# Side-chain replacements in a nanobody modelled against UPF0235 protein ENG68_01815

Target, the bacterial UPF0235 protein ENG68_01815: MENRLKIKVIPKASRSRVLIKDGRVVVYVTAPPEKGKANREVLKLLKKLTDVGVEIVSGEKSREKIIKFPIEKDEFIRRIEGNG

Starting nanobody (VHH, 125 residues): QVQLVESGGGSVQAGGSLRLSCAASGYTTSNYAVGWFRQAPGKEREGVAALRRSDVSTYYADSVKGRFTVSLDNAKNTVYLQMNSLKPEDTALYYCAAGLASGSGYLEDYEYVYWGQGTQVTVSA

Predicted structure:
């Protein structure tokens, strides 16, 4: 299985969380988008929920990003759904 | 929970046909795309065909255009991949996947969140 996934990031949210609905992973973070702050919070949140390191491989300045992680995609999704 | 179940795989001689099915459950809306992917031993997984359910738009890899057709049975919430004129190089494990694919990414695996377990297609010379 490929270990990459497109996500959408919503910065400046009232609280951090991850939602998966109808095939879309949306990551809400409280940090503003500037200076990589939102990106760092996204990576911390995903690591907390999945227990694996996550990298942004495309879209660092975009709300739609491609991430990479070292486990199978369906396991990654199960961990997000189980903890979210 | 969203679940996808592929079926219809099997063995066939070159020139033959197979129809794969992808039954989806657990979606709360019909606004998603279904993609078909395949992976042969020792090769990277590749997008084969996809269908956007909202308007029944279809997308195909060049290697299968004219031979494969993706379609939707809306009443059964099932997407089909009709594979005609099969060749030995079509031998692979075929997966269906679902997600909110967009733009030029309908054949890109990172656009798809949910994946089935795969169904084997074997085409002998």
């Amino acid at each position: 299985m490929e270990n990459r996934l497109k996500i959408k990031v919503i910065p400046k949210a009232s609280r951090s969380r991850v939602l998966i609905k109808d095939g879309r992973v949306v990551v809400y973070v409280t940090a503003p988008p500037e200076k990589g702050k939102a990106n760092r919070e996204v990576l911390k949140l995903l690591k907390k929920l999945t227990d694996v390191g996550v990298e942004i491989v495309s879209g660092e300045k975009s709300r739609e990003k491609i991430i990479k992680f070292p486990i199978e995609k369906d396991e990654f999704i199960r961990r997000i759904e189980g903890n979210g | 929970q969203v679940q996808l179940v592929e079926s219809g795989g099997g063995s066939v001689q070159a020139g033959g046909s197979l129809r794969l099915s992808c039954a989806a459950s657990g979606y709360t809306t019909s606004n998603y795309a279904v993609g078909w992917f395949r992976q042969a031993p020792g090769k990277e997984r590749e997008g084969v065909a996809a269908l956007r359910r909202s308007d029944v738009s279809t997308y195909y890899a060049d290697s299968v255009k004219g031979r494969f057709t993706v379609s939707l049975d809306n009443a059964k919430n099932t997407v089909y991949l009709q594979m005609n004129s099969l060749k030995p190089e079509d031998t692979a494990l075929y997966y269906c996947a679902a997600g909110l694919a967009s733009g030029s990414g309908y054949l890109e695996d990172y656009e798809y969140v949910y994946w089935g377990q795969g169904t084997q297609v074997t085409v002998s010379a």

All structures and binding effects described here were computed, and none was measured. Residues are numbered sequentially along each chain, without an antibody numbering scheme.

The site comprised the target's D22–G23 loop, strand residues including R4, L5, K6, R24 and I66, and a helical face bearing K73, I77 and E81. Most starting contacts came from the nanobody's CDR3, while CDR1 reached the loop. Each mutant was compared with the parent sequence, the best design up to that point.

## CDR1 and CDR3 around the target's D22–G23 loop

G99->T added a side chain at a CDR3 position that only grazed target G23. Predicted affinity decreased, and the parent was kept. T99 formed a hydrogen bond to the G23 backbone, but binder Y114 lost its bond to target E81, suggesting that the added bulk shifted CDR3.

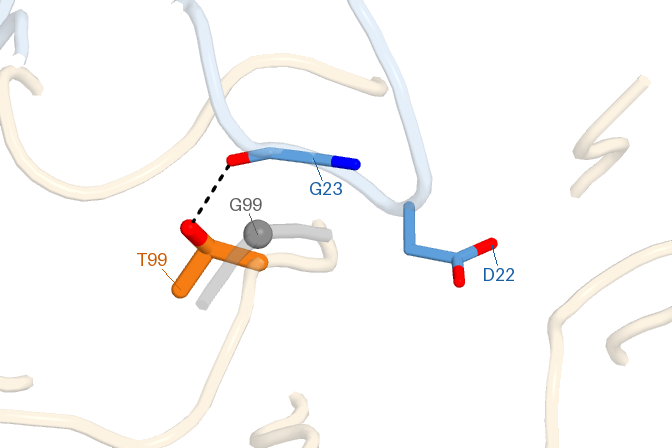
G99->T near target D22 and G23, with the old side chain in gray, the new one in orange and target residues in blue. In every panel, a dashed line is a polar contact in that particular model; the text counts only contacts that most of the models share.

In N31->R/L100->F, the CDR1 asparagine had lacked a steady contact, while the CDR3 leucine had rested on target R24 and shared a backbone hydrogen bond with G23. The modelled interaction got stronger, and this mutant became the parent. R31 formed a salt bridge with target D22. F100 kept the leucine's contacts and also reached D22, and binder V113 now touched R24. Charge pairing and the broader aromatic surface may both have helped.

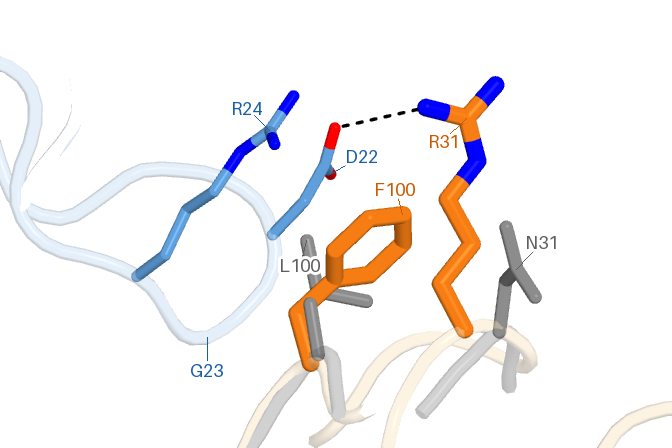
N31->R/L100->F beside target D22, G23 and R24.

Y32->E/Y112->D replaced one tyrosine that lay against target D22 and G23 and another whose backbone hydrogen-bonded to K73. Predicted affinity fell sharply, and the mutant was dropped. It could not be placed reliably on the target. Repulsion between E32 and D22 was one possible cause, and loss of the ring at 112 another.

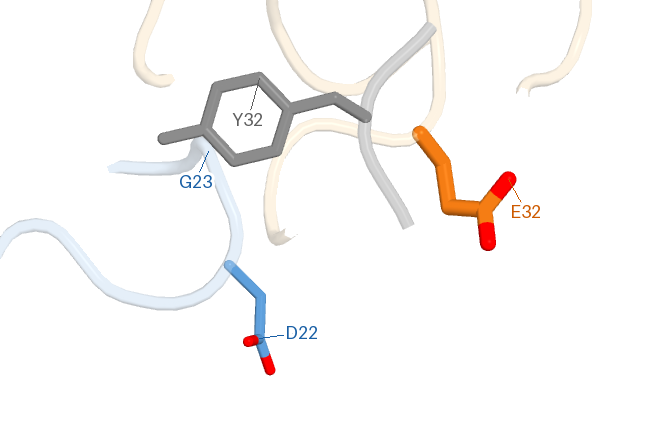
Y32->E near target D22 and G23, with the mutant superimposed on the parent's pose.

Y32->Q/D109->G changed the same CDR1 tyrosine, along with an aspartate whose backbone bonded to target K73. Predicted affinity increased, and both replacements were carried forward. Q32 still touched D22, G109 preserved the backbone bond, and binder T29 gained a hydrogen bond to D22. The smaller, neutral glutamine may have let CDR1 settle. Glycine also removed a negative charge that had been near target E2 in the starting design, though the two effects were not separated.

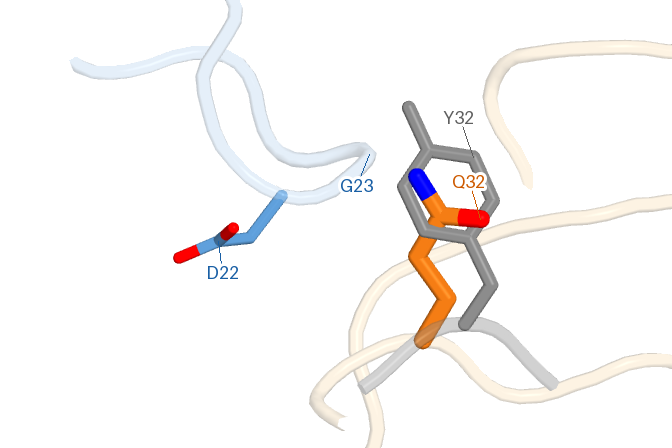
Y32->Q beside target D22 and G23.

G99->L/V113->I enlarged a glycine that brushed target D22 and G23 and a valine that sat against G23 and I77. The modelled interaction became much weaker, so the parent stood. I113 touched G23, R24 and I77, but L99 found no steady partner, and binder T29, R31 and Q32 lost contacts with D22. Crowding at 99 would agree with the threonine result, although I113 may have contributed.

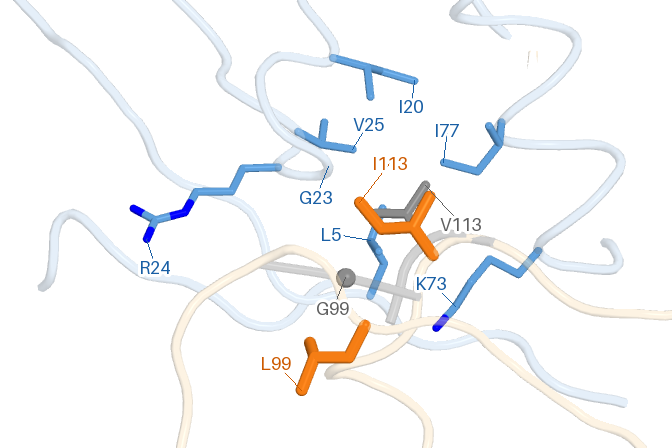
G99->L/V113->I among target L5, I20, G23, R24, V25, K73 and I77.

F100->I removed the ring that lay against target D22 and R24, at a position whose backbone bonded to G23. Predicted affinity decreased, and phenylalanine was retained. I100 touched the same side chains but lacked the backbone bond, while binder Y114 gained contact with G23 and lost its bond to E81. Branching close to the backbone may have disturbed the alignment of CDR3.

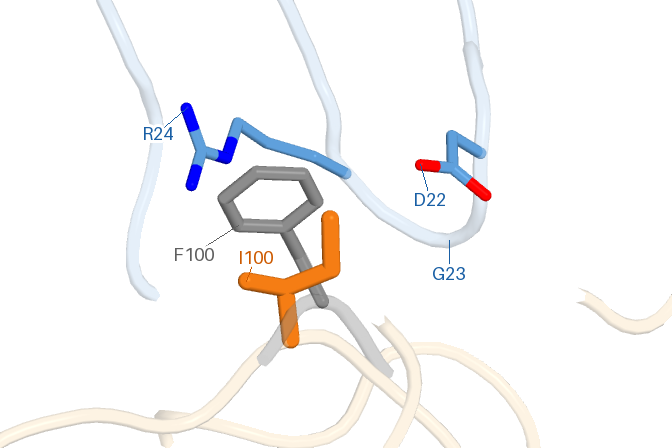
F100->I with target D22, G23 and R24.

R31->N/S102->A took away the arginine paired with target D22 and a serine in marginal contact with K6. Predicted affinity was essentially unchanged, and the parent stayed in place. Neither new residue held a steady contact, and binder T29 and Q32 also lost their contacts with D22. The salt bridge therefore seemed dispensable, which pointed to F100 as the likelier source of the earlier gain.

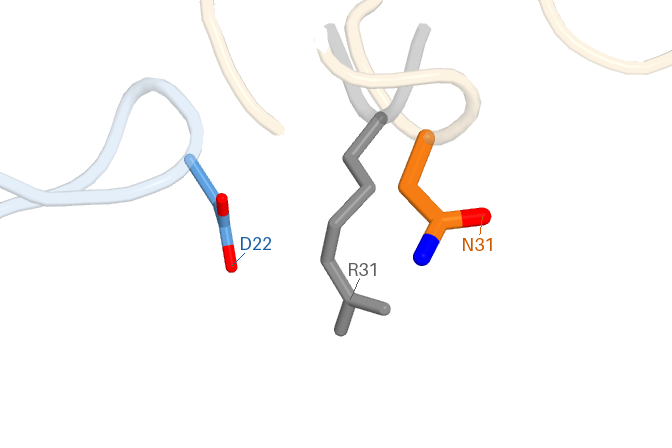
R31->N near target D22.

F100->L/G109->D restored the starting residues at the ring covering target D22 and R24 and at the glycine bonded to K73. The modelled interaction got weaker, and neither reversion was kept. Both backbone bonds survived, but L100 no longer reached D22, and the bond from binder Y114 to target E81 disappeared. Reduced packing, the restored charge or both could have been responsible.

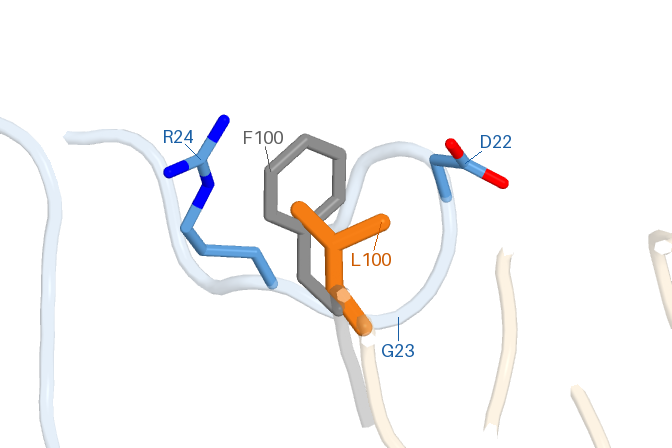
F100->L beside target D22, G23 and R24.

## CDR3 along the target's strands and helix

G99->S/Y112->I altered the glycine skimming target D22 and G23 and the tyrosine whose backbone bonded to K73. A large decrease in predicted affinity left the parent unchanged. No dependable binding geometry emerged. Both positions had featured in earlier unfavorable mutants, so the loss could not be assigned to either.

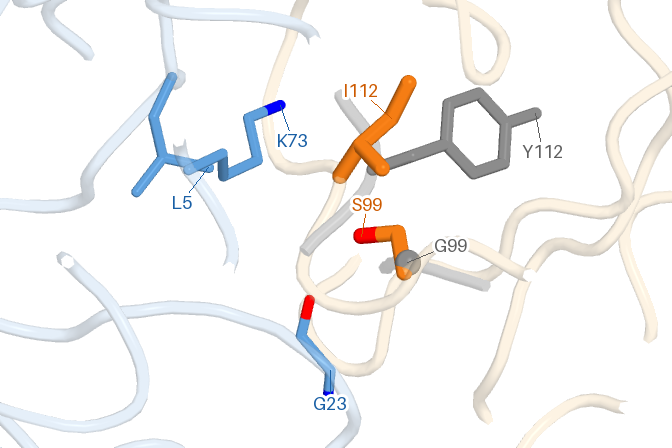
G99->S/Y112->I near target L5, G23 and K73, with the mutant superimposed on the parent's pose.

F100->L/E111->M exchanged the ring on target D22 and R24 and a glutamate that formed a salt bridge with K6. Predicted affinity decreased, and the mutant was set aside. L100 retained the ring's contacts, but M111 had no steady partner. Binder R31 and Q32 no longer packed against D22, and Y114 lost its bond to E81. Methionine cannot pair with a lysine's charge, which plausibly added to any cost of the leucine.

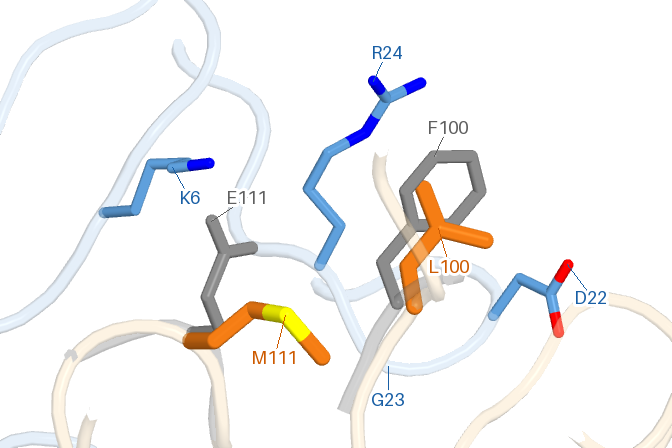
F100->L/E111->M with target K6, D22, G23 and R24.

R31->N/F100->D replaced the arginine paired with target D22 and the phenylalanine spanning D22 and R24. The modelled interaction was weaker than the parent's, which was kept. D100 formed a salt bridge with R24, kept the G23 bond and added a backbone bond to K6. However, it lost contact with D22, N31 had no steady partner, and binder T29 lost its bond to D22. Since R31->N had been tolerated in another mutant, the new charge pair was probably a poor substitute for aromatic packing.

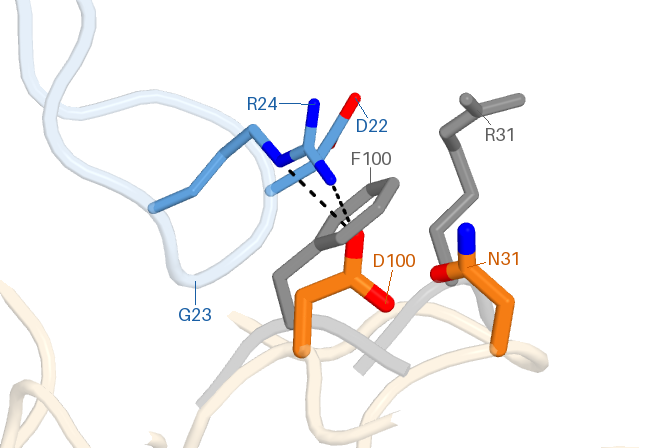
R31->N/F100->D near target D22, G23 and R24.

S102->G/Y114->A trimmed the serine at the edge of target K6 and a tyrosine that leaned on I20 and hydrogen-bonded to E81. Predicted affinity dropped steeply, and the parent was retained. Neither small residue made a steady contact. Alanine at 102 had been tolerated in an earlier pair, so the likelier cause was the loss of Y114, whose ring and hydroxyl suited this partly nonpolar, partly acidic patch.

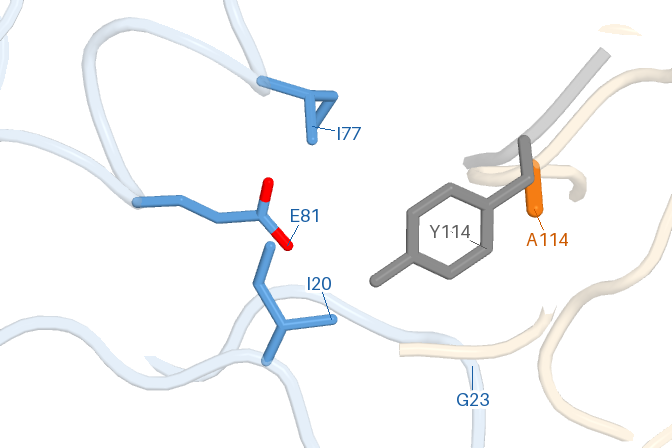
S102->G/Y114->A, showing position 114 with target I20, G23, I77 and E81.

## The CDR1 edge and CDR3 side chains

T29->A/R31->P removed a hydrogen bond and a salt bridge, both to target D22. The modelled interaction stayed about as strong, and the parent was not replaced. A29 only brushed D22, whereas P31 nestled against D22 and G23. Binder Q32 and F100 lost contact with D22, and Y114 gained contact with I77. Either the polar bonds contributed little or the new packing offset their loss.

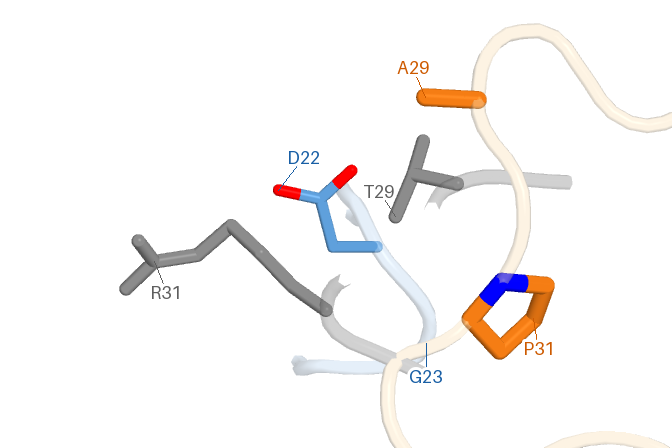
T29->A/R31->P near target D22 and G23, with the parent superimposed on the mutant's pose.

F100->V/Y110->G replaced the ring on target D22 and R24 and a tyrosine that covered R4, L5 and I66 while bonding to K6 backbone to backbone. The modelled interaction got far weaker, and the mutant was discarded. Its position on the target was uncertain. Glycine would leave the strand surface uncovered and loosen the backbone, probably compounding the effect of a branched residue at 100.

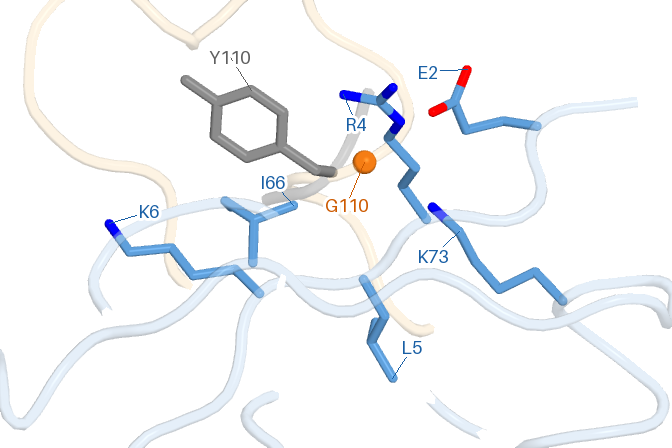
Y110->G with target E2, R4, L5, K6, I66 and K73.

Y112->P changed only the tyrosine whose backbone bonded to target K73. Predicted affinity decreased greatly, so tyrosine stayed. The mutant had no well-defined pose. Proline restricts the backbone, but mutants carrying aspartate or isoleucine here had fared similarly. The tyrosine ring may therefore have supported the shape of CDR3, a role that its target contact alone did not reveal.

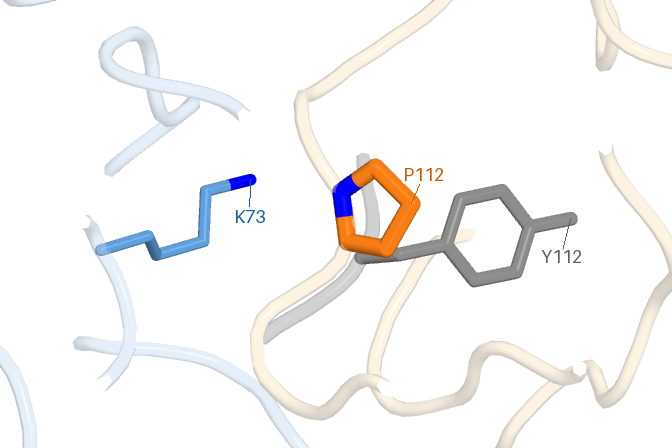
Y112->P near target K73, with the mutant superimposed on the parent's pose.

T29->S removed a methyl group from the CDR1 threonine that hydrogen-bonded to target D22. Predicted affinity increased, making this mutant the parent. S29 kept the same bond, so the contacts did not explain the gain. The unbranched serine may have positioned its hydroxyl more easily.

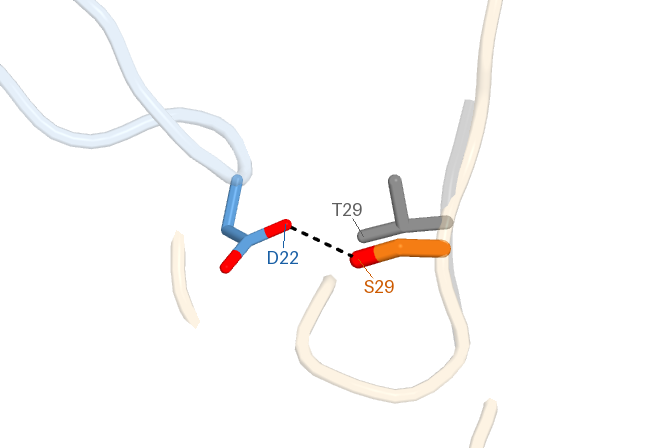
T29->S beside target D22.

Q32->N/Y114->E shortened the glutamine touching target D22 and replaced the tyrosine that contacted I20, I77 and E81. Predicted affinity was much lower, and the parent was kept. No reliable pose was obtained. Glutamate would offer the isoleucines little nonpolar surface and could repel E81, although a contribution from N32 was not excluded.

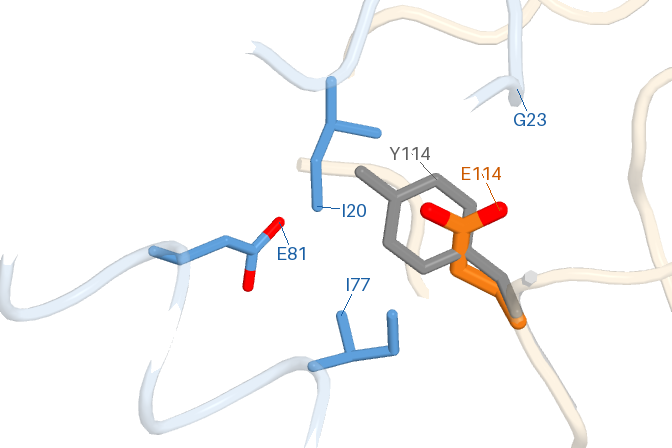
Q32->N/Y114->E, showing position 114 with target I20, G23, I77 and E81 after superimposing the mutant on the parent's pose.

## The interface as a whole

The best design carried T29->S/N31->R/Y32->Q/L100->F/D109->G: QVQLVESGGGSVQAGGSLRLSCAASGYTSSRQAVGWFRQAPGKEREGVAALRRSDVSTYYADSVKGRFTVSLDNAKNTVYLQMNSLKPEDTALYYCAAGFASGSGYLEGYEYVYWGQGTQVTVSA

Its predicted affinity was far higher than that of the starting nanobody, and its interface was modelled with confidence. In this model, binder R31 touched target D22 without the earlier salt bridge. Framework residues R45 and Y95 contacted target M1, and R45 also formed a salt bridge with E2.

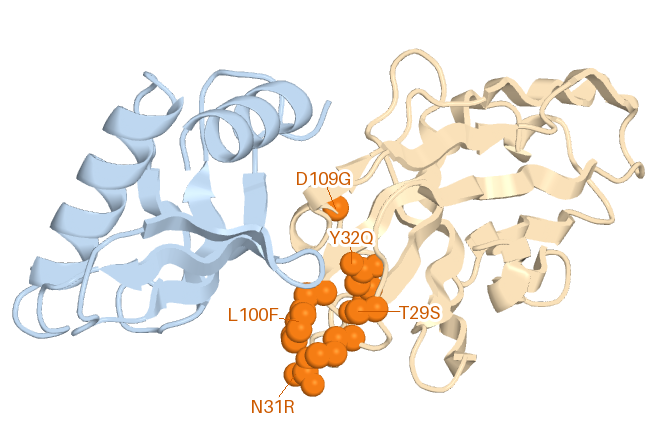
The final complex, with the target in pale blue, the binder in pale orange and side chains differing from the start as orange spheres.

The predictions favored an interface carried by aromatic residues in the binder's CDR3: F100 over target D22 and R24, Y110 across R4, L5 and I66, and Y114 against I20 and I77 with a hydrogen bond to E81. They also favored retaining Y112, an acidic residue at 111 opposite target K6, and the backbone bonds to G23, K6 and K73. Glycine was preferred at binder positions 99 and 109. In CDR1, serine at 29 and neutral glutamine at 32 suited target D22, while position 31 appeared tolerant.

The predictions argued against bulk at 99, aliphatic or acidic residues at 100, and removal of the tyrosines at 110, 112 or 114. Acidic side chains facing target D22 or E81 also appeared unfavorable. Many of these preferences rested on paired replacements and were less certain than those isolated at 29, 99, 100 and 112.